Reading a minibinder's interface with ribonuclease P protein

A phenylalanine on a target loop offers a broad aromatic ring for a binder to pack around. It belongs to the ribonuclease P protein component from the Parcubacteria group, and the site stretches from that loop to a short helix on one side and a sheet on the other. All structures here are modeled, so every effect on binding is a prediction rather than a measurement.

Target sequence: MLPKAKRLTTKDFKQFQRTFFVHTPRLTLRCIRVPVGKEKFAVIVSASTYKKAVDRNLLRRRMYHIIAKHPFQPQKTLTVTLKKGALDITFKELEQEFLMAVKQAVRRL

Starting binder, 64 residues forming two helices: DEEVLRQYAEAFRQNRRNVRLFVRLVRRYLEGGSGEDADKLRAGLRQLTRDRRELIRDFREFLQ

In silico complex, binder last:
């Protein structure tokens, strides 16, 4: 029997950072598994996709409002990148796309 | 767009780092590992394989 220091443990695999993506018509959700306490959320609205700063700021405000309304996702860092067409749908429709993307992300764990 | 592509590049680089870590764990096993340690390595390999397959699938969807 090997000394305890040489055996493989679950800690040896904790350094494996998993990343995956969920795509919807108006957004891409990147999900990264992270340790407890490192969770965060980011919204990306690219100037190449939305030329007007007012449009970018509106989309960011909508997304952070959606995030604030919905359950915290432990051990995950989520990045939402808004695609073309996100201003062409209602706030509620955008919220539903986000919720579906998060549900898929949770299931893939 | 360029931002999502950058995010994929980061994800594939991280997957490559995970593979390098796995190789180090294999080397530790070869120094005197047991059957229980071998089972853990097999599970780790399955996880790495699944992670890479999912990244490729997600990327293919993005390109369409």
């Amino acid at each position: 029997m090997l000394p305890k220091a040489k055996r493989l443990t679950t800690k040896d695999f904790k350094q494996f950072q998993r990343t995956f993506f969920v795509h919807t018509p108006r957004l891409t959700l990147r999900c990264i598994r992270v340790p407890v306490g490192k969770e965060k959320f980011a919204v990306i609205v690219s100037a190449s996709t939305y030329k007007k700063a007012v449009d970018r700021n509106l989309l960011r405000r909508r997304m952070y409002h959606i995030i604030a309304k919905h359950p915290f996702q432990p051990q995950k860092t989520l990045t939402v990148t808004l695609k073309k067409g996100a201003l062409d749908i209602t706030f509620k429709e955008l919220e539903q796309e986000f919720l579906m993307a998060v549900k898929q992300a949770v299931r893939r764990l | 767009d360029e931002e999502v592509l950058r995010q994929y590049a980061e994800a594939f680089r991280q997957n490559r780092r995970n593979v390098r870590l796995f190789v180090r764990l294999v080397r530790r096993y070869l120094e005197g590992g047991s059957g229980e340690d071998a089972d853990k390595l097999r599970a780790g390999l399955r996880q790495l394989t699944r992670d890479r397959r999912e990244l490729i699938r997600d990327f293919r969807e993005f390109l369409q």

Each mutant is made from and compared with the template, the best design up to that point. Mutations always refer to the binder.

Q: How does F22I+R28Y+Q47I compare with the starting design?

A: It ranks far lower, and no reliable pose emerges. In the template's first helix, F22 packs against target F16 and R28 forms a salt bridge with target D12, while Q47 in the second helix grazes target R18. The mutant gives up an aromatic ring, a charge and a polar amide together, so the cause cannot be singled out.

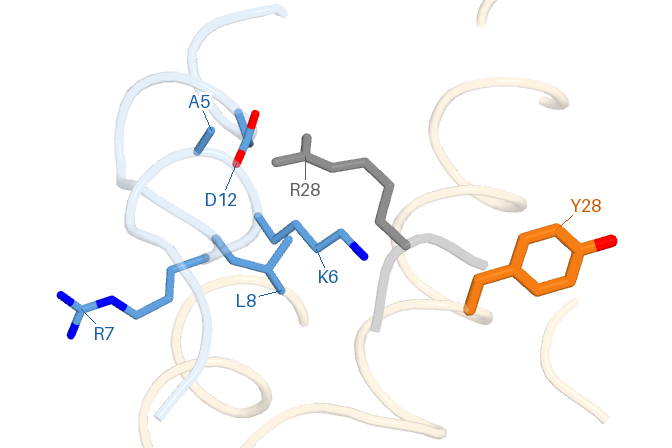
R28Y is overlaid on the template's pose near target K6, L8 and D12, with the old side chain gray, the new one orange and target residues blue. Here and below, any dashes link polar atoms that lie close in one sampled model; the text follows the consensus of the predictions, so the two can differ.

Q: What does Q47M do alone?

A: Predicted binding is much weaker. The model cannot place the binder with confidence, which the glutamine's faint contact with target R18 does not explain. Its polar tip may matter in some way that methionine cannot reproduce.

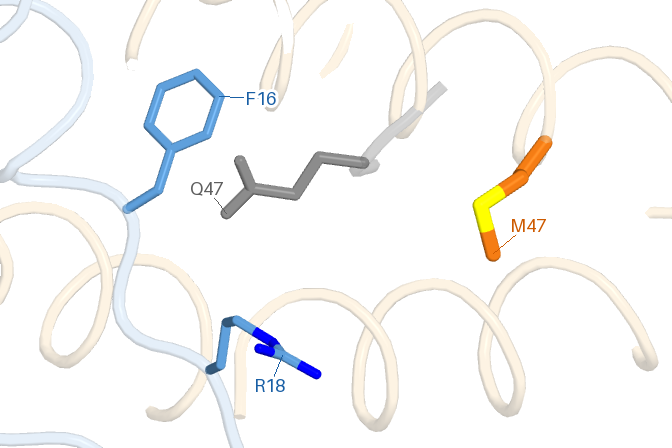
Q47M is overlaid on the template's pose beside target F16 and R18.

Q: What about E3D+Y8H+F22L, all in the first helix?

A: This combination is predicted to be very harmful, leaving no dependable pose. Binder E3 rests on target I44, F22 rests on target F16, and Y8 packs against target F21 and H23 while hydrogen bonding to the histidine. Shrinking the aromatic residues plausibly costs packing, though neither change is tested alone.

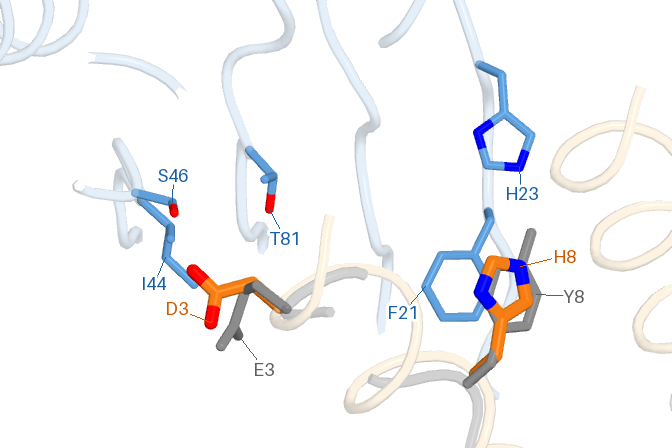
Y8H and E3D are overlaid on the template's pose with target F21, H23 and I44.

Q: How does D37L+E54D+R57K fare in the second helix?

A: It is far less likely to bind, by the model, and its placement is uncertain. Binder D37 packs against target R7 and L8 and hydrogen bonds to the L8 backbone, a bond that leucine's side chain cannot make. E54 pairs with target R108, and R57 sits near that same positive charge. These last positions keep their charges, but their altered reach could also contribute.

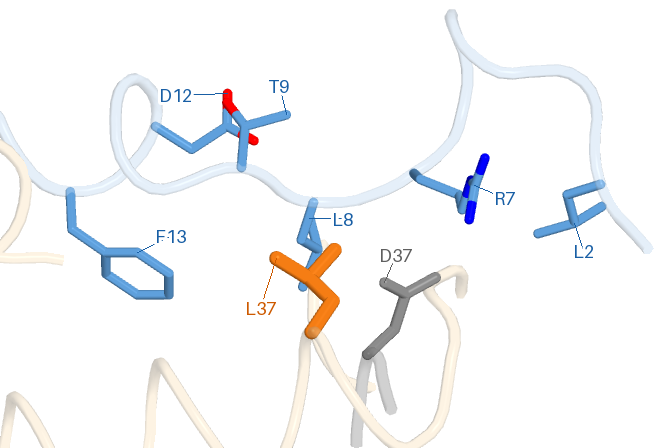
D37L is overlaid on the template's pose near target R7, L8 and T9.

Q: What follows from D37R?

A: Predicted binding is sharply reduced, with no convincing pose. Arginine brings a positive charge to a target loop that already carries K6 and R7. Like leucine, it also cannot replace aspartate as a hydrogen bond acceptor, which suggests that the link to the target's L8 backbone matters.

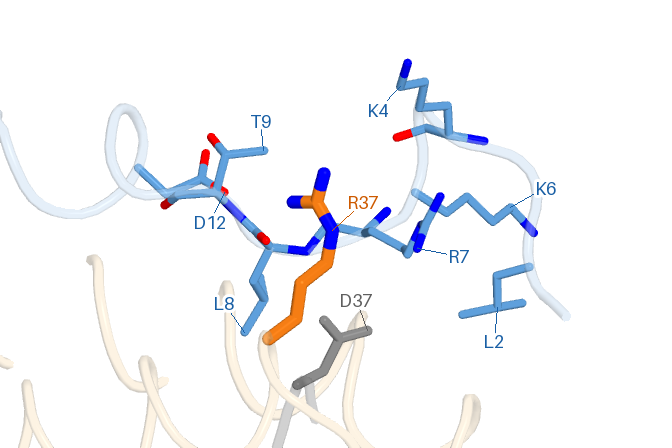
D37R is overlaid on the template's pose among target K6, R7 and L8.

Q: What is the effect of Q14S?

A: It is predicted to be helpful, and this mutant becomes the template. The glutamine in the first helix packs against target Q17, whereas serine only brushes it. Less contact does not obviously explain a gain, but a small polar side chain may sit more easily against this loop.

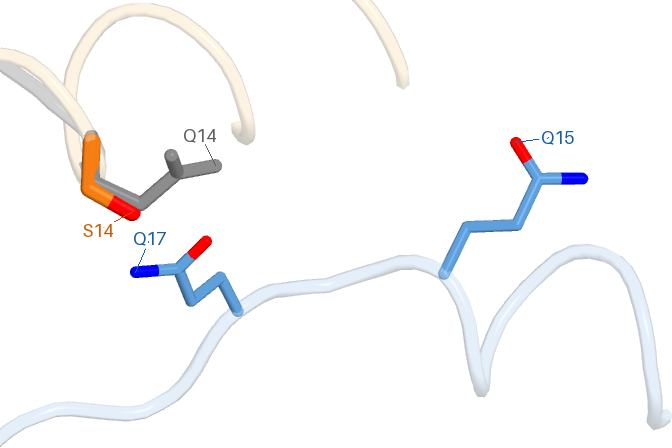
Q14S is shown with target Q15 and Q17.

Q: Where does L25F+Q47H+E61D rank?

A: It ranks much lower, without a trustworthy pose. Binder L25 fits against target L8, D12 and F13, where a rigid ring might be too bulky. Q47 and E61 only skim target R18 and H23, respectively. Since Q47M alone is predicted to be very harmful, Q47H is also a suspect.

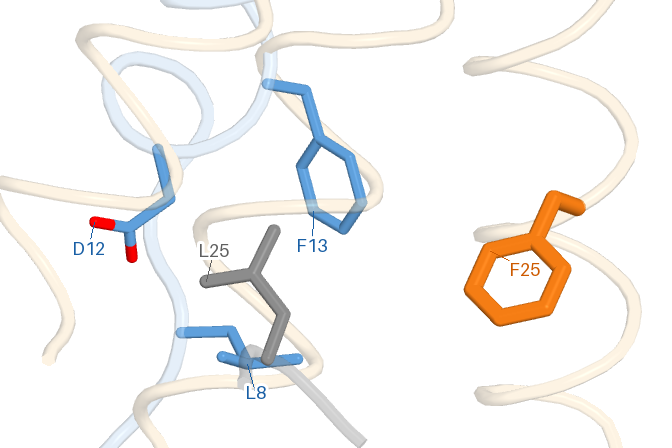
L25F is overlaid on the template's pose against target L8, D12 and F13.

Q: What happens with E3V+R17E+N18D?

A: Predicted binding is far weaker, and the model settles on no clear arrangement. In the template, E3 lies on target I44 and R17 makes slight contact with target Q15. N18 packs on target F16 and hydrogen bonds to the backbone of Q17. Aspartate keeps the shape of asparagine but loses its hydrogen bond donor, one possible cause among the three mutations.

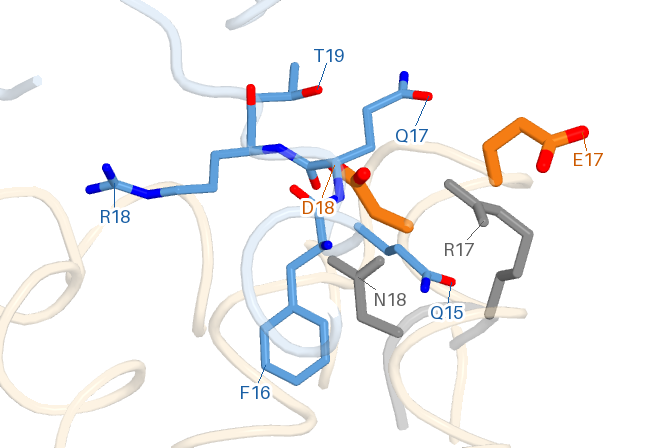
N18D and R17E are overlaid on the template's pose beside target Q15, F16 and Q17.

Q: How does L21V+R28E+K40A compare?

A: Predicted binding is improved, and all three mutations pass into the template. Valine at binder position 21 keeps the leucine's contact with target F16 but lets go of Q15. E28 loses the salt bridge to target D12, and binder L25 also stops touching D12. In the second helix, A40 packs on target T9, replacing the lysine's packing on L8 and F13 and its hydrogen bond to the L8 backbone.

Smaller side chains, or less positive charge facing a basic target, might account for the gain. No single mutation can take the credit.

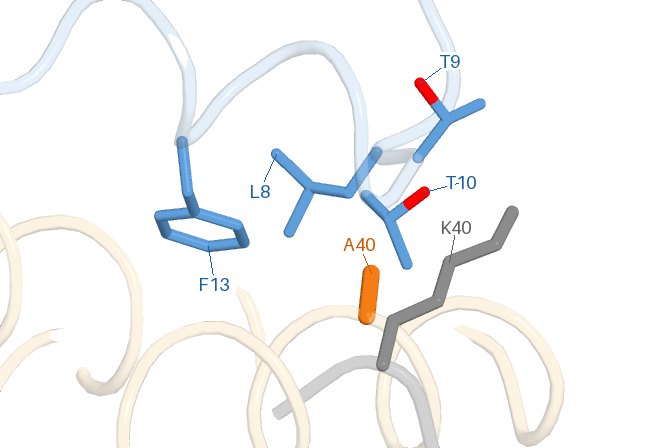
K40A is shown with target L8, T9 and F13.

Q: What comes of E3D+N15Q+E28R?

A: The mutant ranks higher and takes over as the template. D3 still packs on target I44, and binder position 15 has no lasting target contact before or after. The restored R28 now lies against target K6 and L8, where glutamate made no stable contact. Elsewhere, binder L25 regains target D12, and binder E54 adds packing on target F20 and R108.

The added packing may explain the gain, though its source is not isolated. Evidently neither D3 nor R28 is an obstacle in this setting.

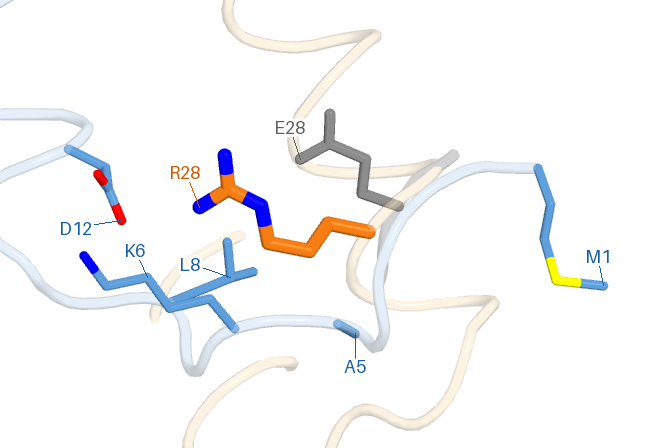
E28R is shown with target K6, L8 and D12.

Q: What does the model make of R28P+Q47F+F62M?

A: The set is predicted to be severely harmful, and the pose becomes unreliable. In the current template, R28 packs on target K6 and L8, Q47 on target F16, and F62 on target H23. Proline tends to disrupt a helix, but the mutant also replaces the sensitive Q47 and removes an aromatic ring, so the cause stays open.

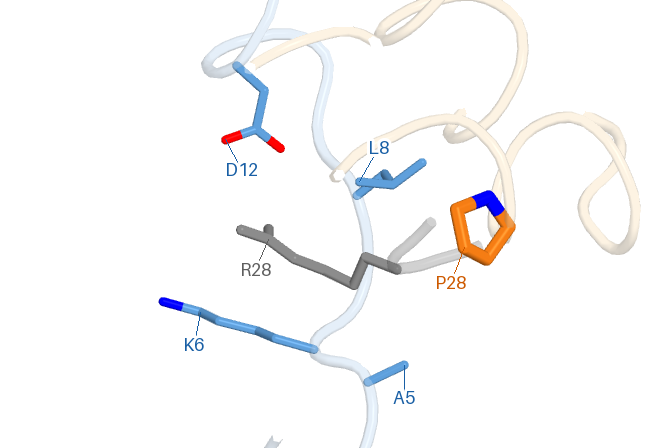
R28P is overlaid on the template's pose near target K6, L8 and D12.

Q: What does L48M change?

A: Predicted binding is weaker. Both side chains pack on target F16 from the second helix, so the contacts alone do not explain the drop. Branched leucine may fit the ring more snugly than flexible methionine.

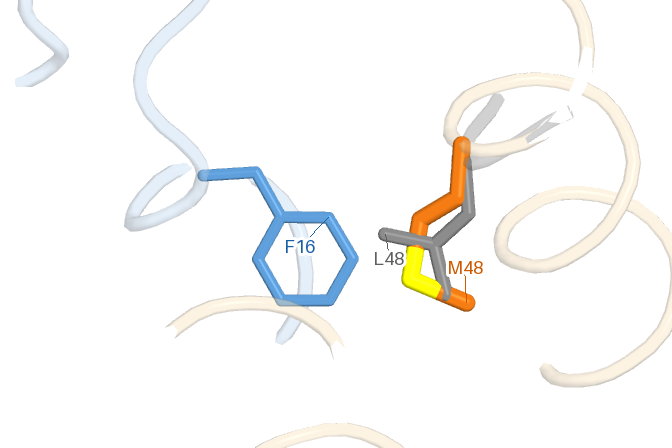
L48M is shown against target F16.

Q: How does E10D+L48A+E54S perform?

A: By the model, it is much less likely to bind, and no credible pose remains. Binder E10 forms a salt bridge with target R30, and L48 covers target F16. E54 now bridges target R18 and R108 while packing on F20 and R108. Every replacement is shorter, so any of these interactions could fall out of reach.

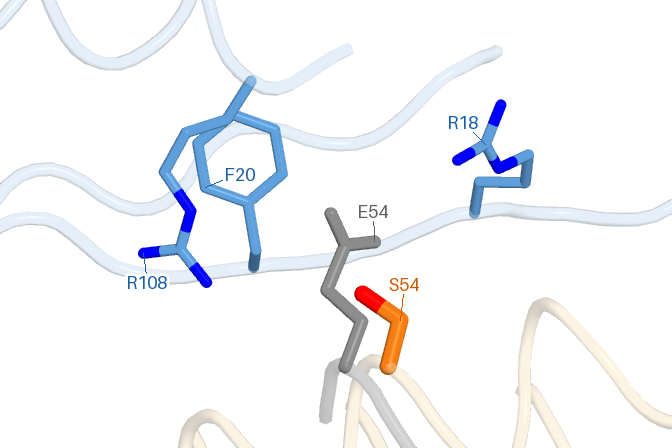
E54S is shown with target R18, F20 and R108.

Q: What is the result of E54N?

A: This mutant ranks lower. The shorter, neutral asparagine loses the salt bridges to target R18 and R108 and the packing on F20, keeping only a glancing touch on R108. A hydrogen bond that binder S14 makes to target Q17 in the template also disappears. Charge, length or both seem to matter at position 54.

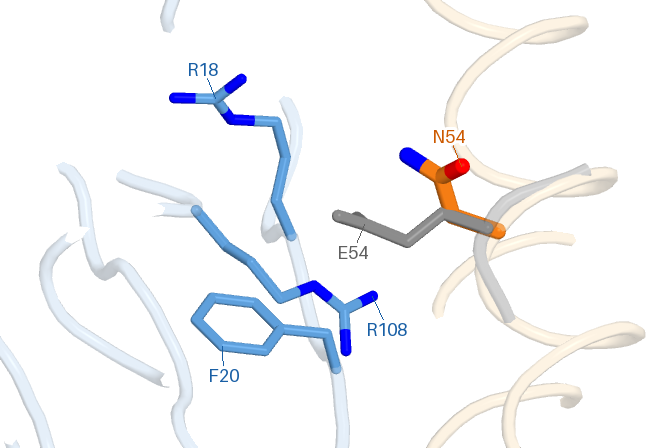
E54N is shown near target R18, F20 and R108.

Q: What does E31Q do at the end of the first helix?

A: Predicted binding is essentially unchanged, and the template stays. The glutamate just grazes target L2, and glutamine has no persistent contact, so this charge appears dispensable. Binder D58 loses a backbone hydrogen bond to target H23 at no evident cost.

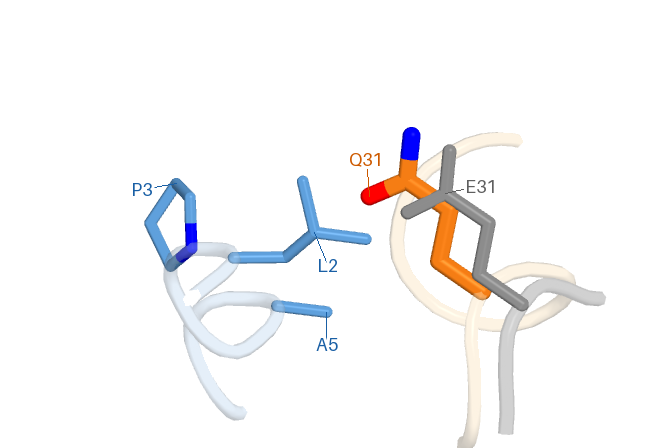
E31Q is shown near target L2, P3 and A5.

Q: How does E54K compare with the template?

A: Predicted binding is greatly reduced. Lysine still packs on target F20, but the salt bridges vanish and its positive charge sits close to target R18. New contacts from binder S14 to the backbone of target Q17 and from binder V21 to target Q15 do not compensate. The drop is larger than with asparagine, consistent with repulsion adding to lost attraction.

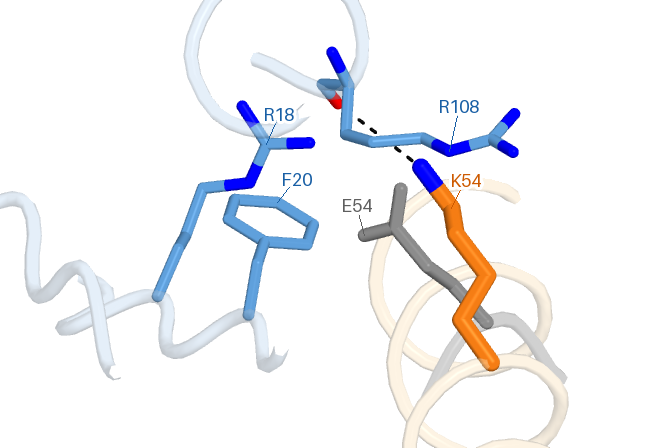
E54K is shown among target R18, F20 and R108.

Q: What about E10G+E54Q+E61Q?

A: It ranks lower. G10 abandons the salt bridge to target R30, and Q54 packs on target R108 without the glutamate's salt bridges or its contact with F20. Q61 keeps its packing on target H23 and adds a hydrogen bond to that residue's backbone, while binder S34 gains one to target R7. The lost charge pairs probably outweigh these additions, although glycine may also loosen the helix.

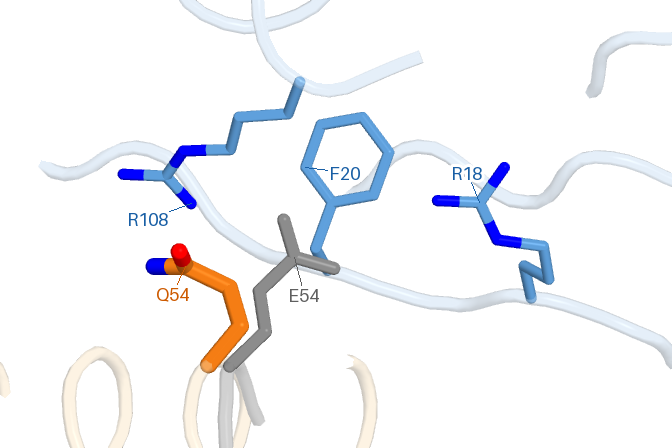
E54Q is shown with target R18, F20 and R108.

The best design overall is the template produced by E3D+N15Q+E28R. It differs from the start by E3D+Q14S+N15Q+L21V+K40A, with R28 back in place. It ranks far higher than the starting design, and its interface is predicted with confidence.

Final sequence: DEDVLRQYAEAFRSQRRNVRVFVRLVRRYLEGGSGEDADALRAGLRQLTRDRRELIRDFREFLQ

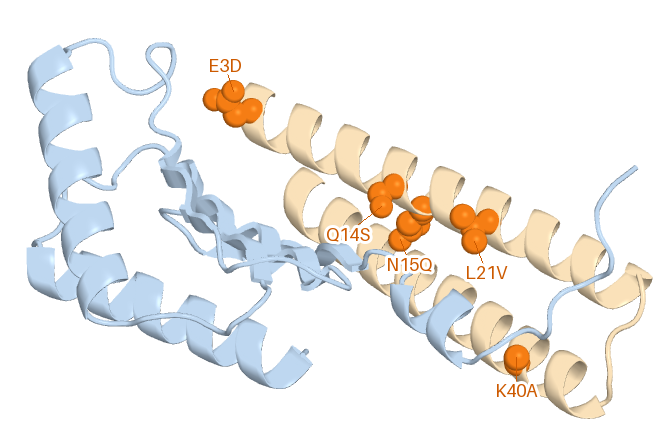
The whole final complex shows the target in pale blue and the binder in pale orange, with side chains that differ from the start as orange spheres.

For this target, the predictions favor close packing around its F16, supplied by binder N18, V21, F22, Q47 and L48. Single mutations support glutamine at 47 and leucine at 48 over methionine, and small serine over glutamine at 14, beside target Q17. Binder L25, A40 and L41 provide nonpolar cover for target L8, with L25 and A40 also reaching F13. On the sheet, binder Y8, A11, L55 and F62 cover target F21 and H23, though none is tested alone.

The predictions also favor acidic side chains at the basic edges of the site. The clearest cases are binder E54, between target R18 and R108, and binder D37, at the backbone of target L8. Binder E10 and D58 pair with target R30 and R108, with less direct evidence of their worth. The changes the model most clearly advises against are a positive charge at 37 or 54, a short neutral residue at 54, and a hydrophobic replacement for Q47.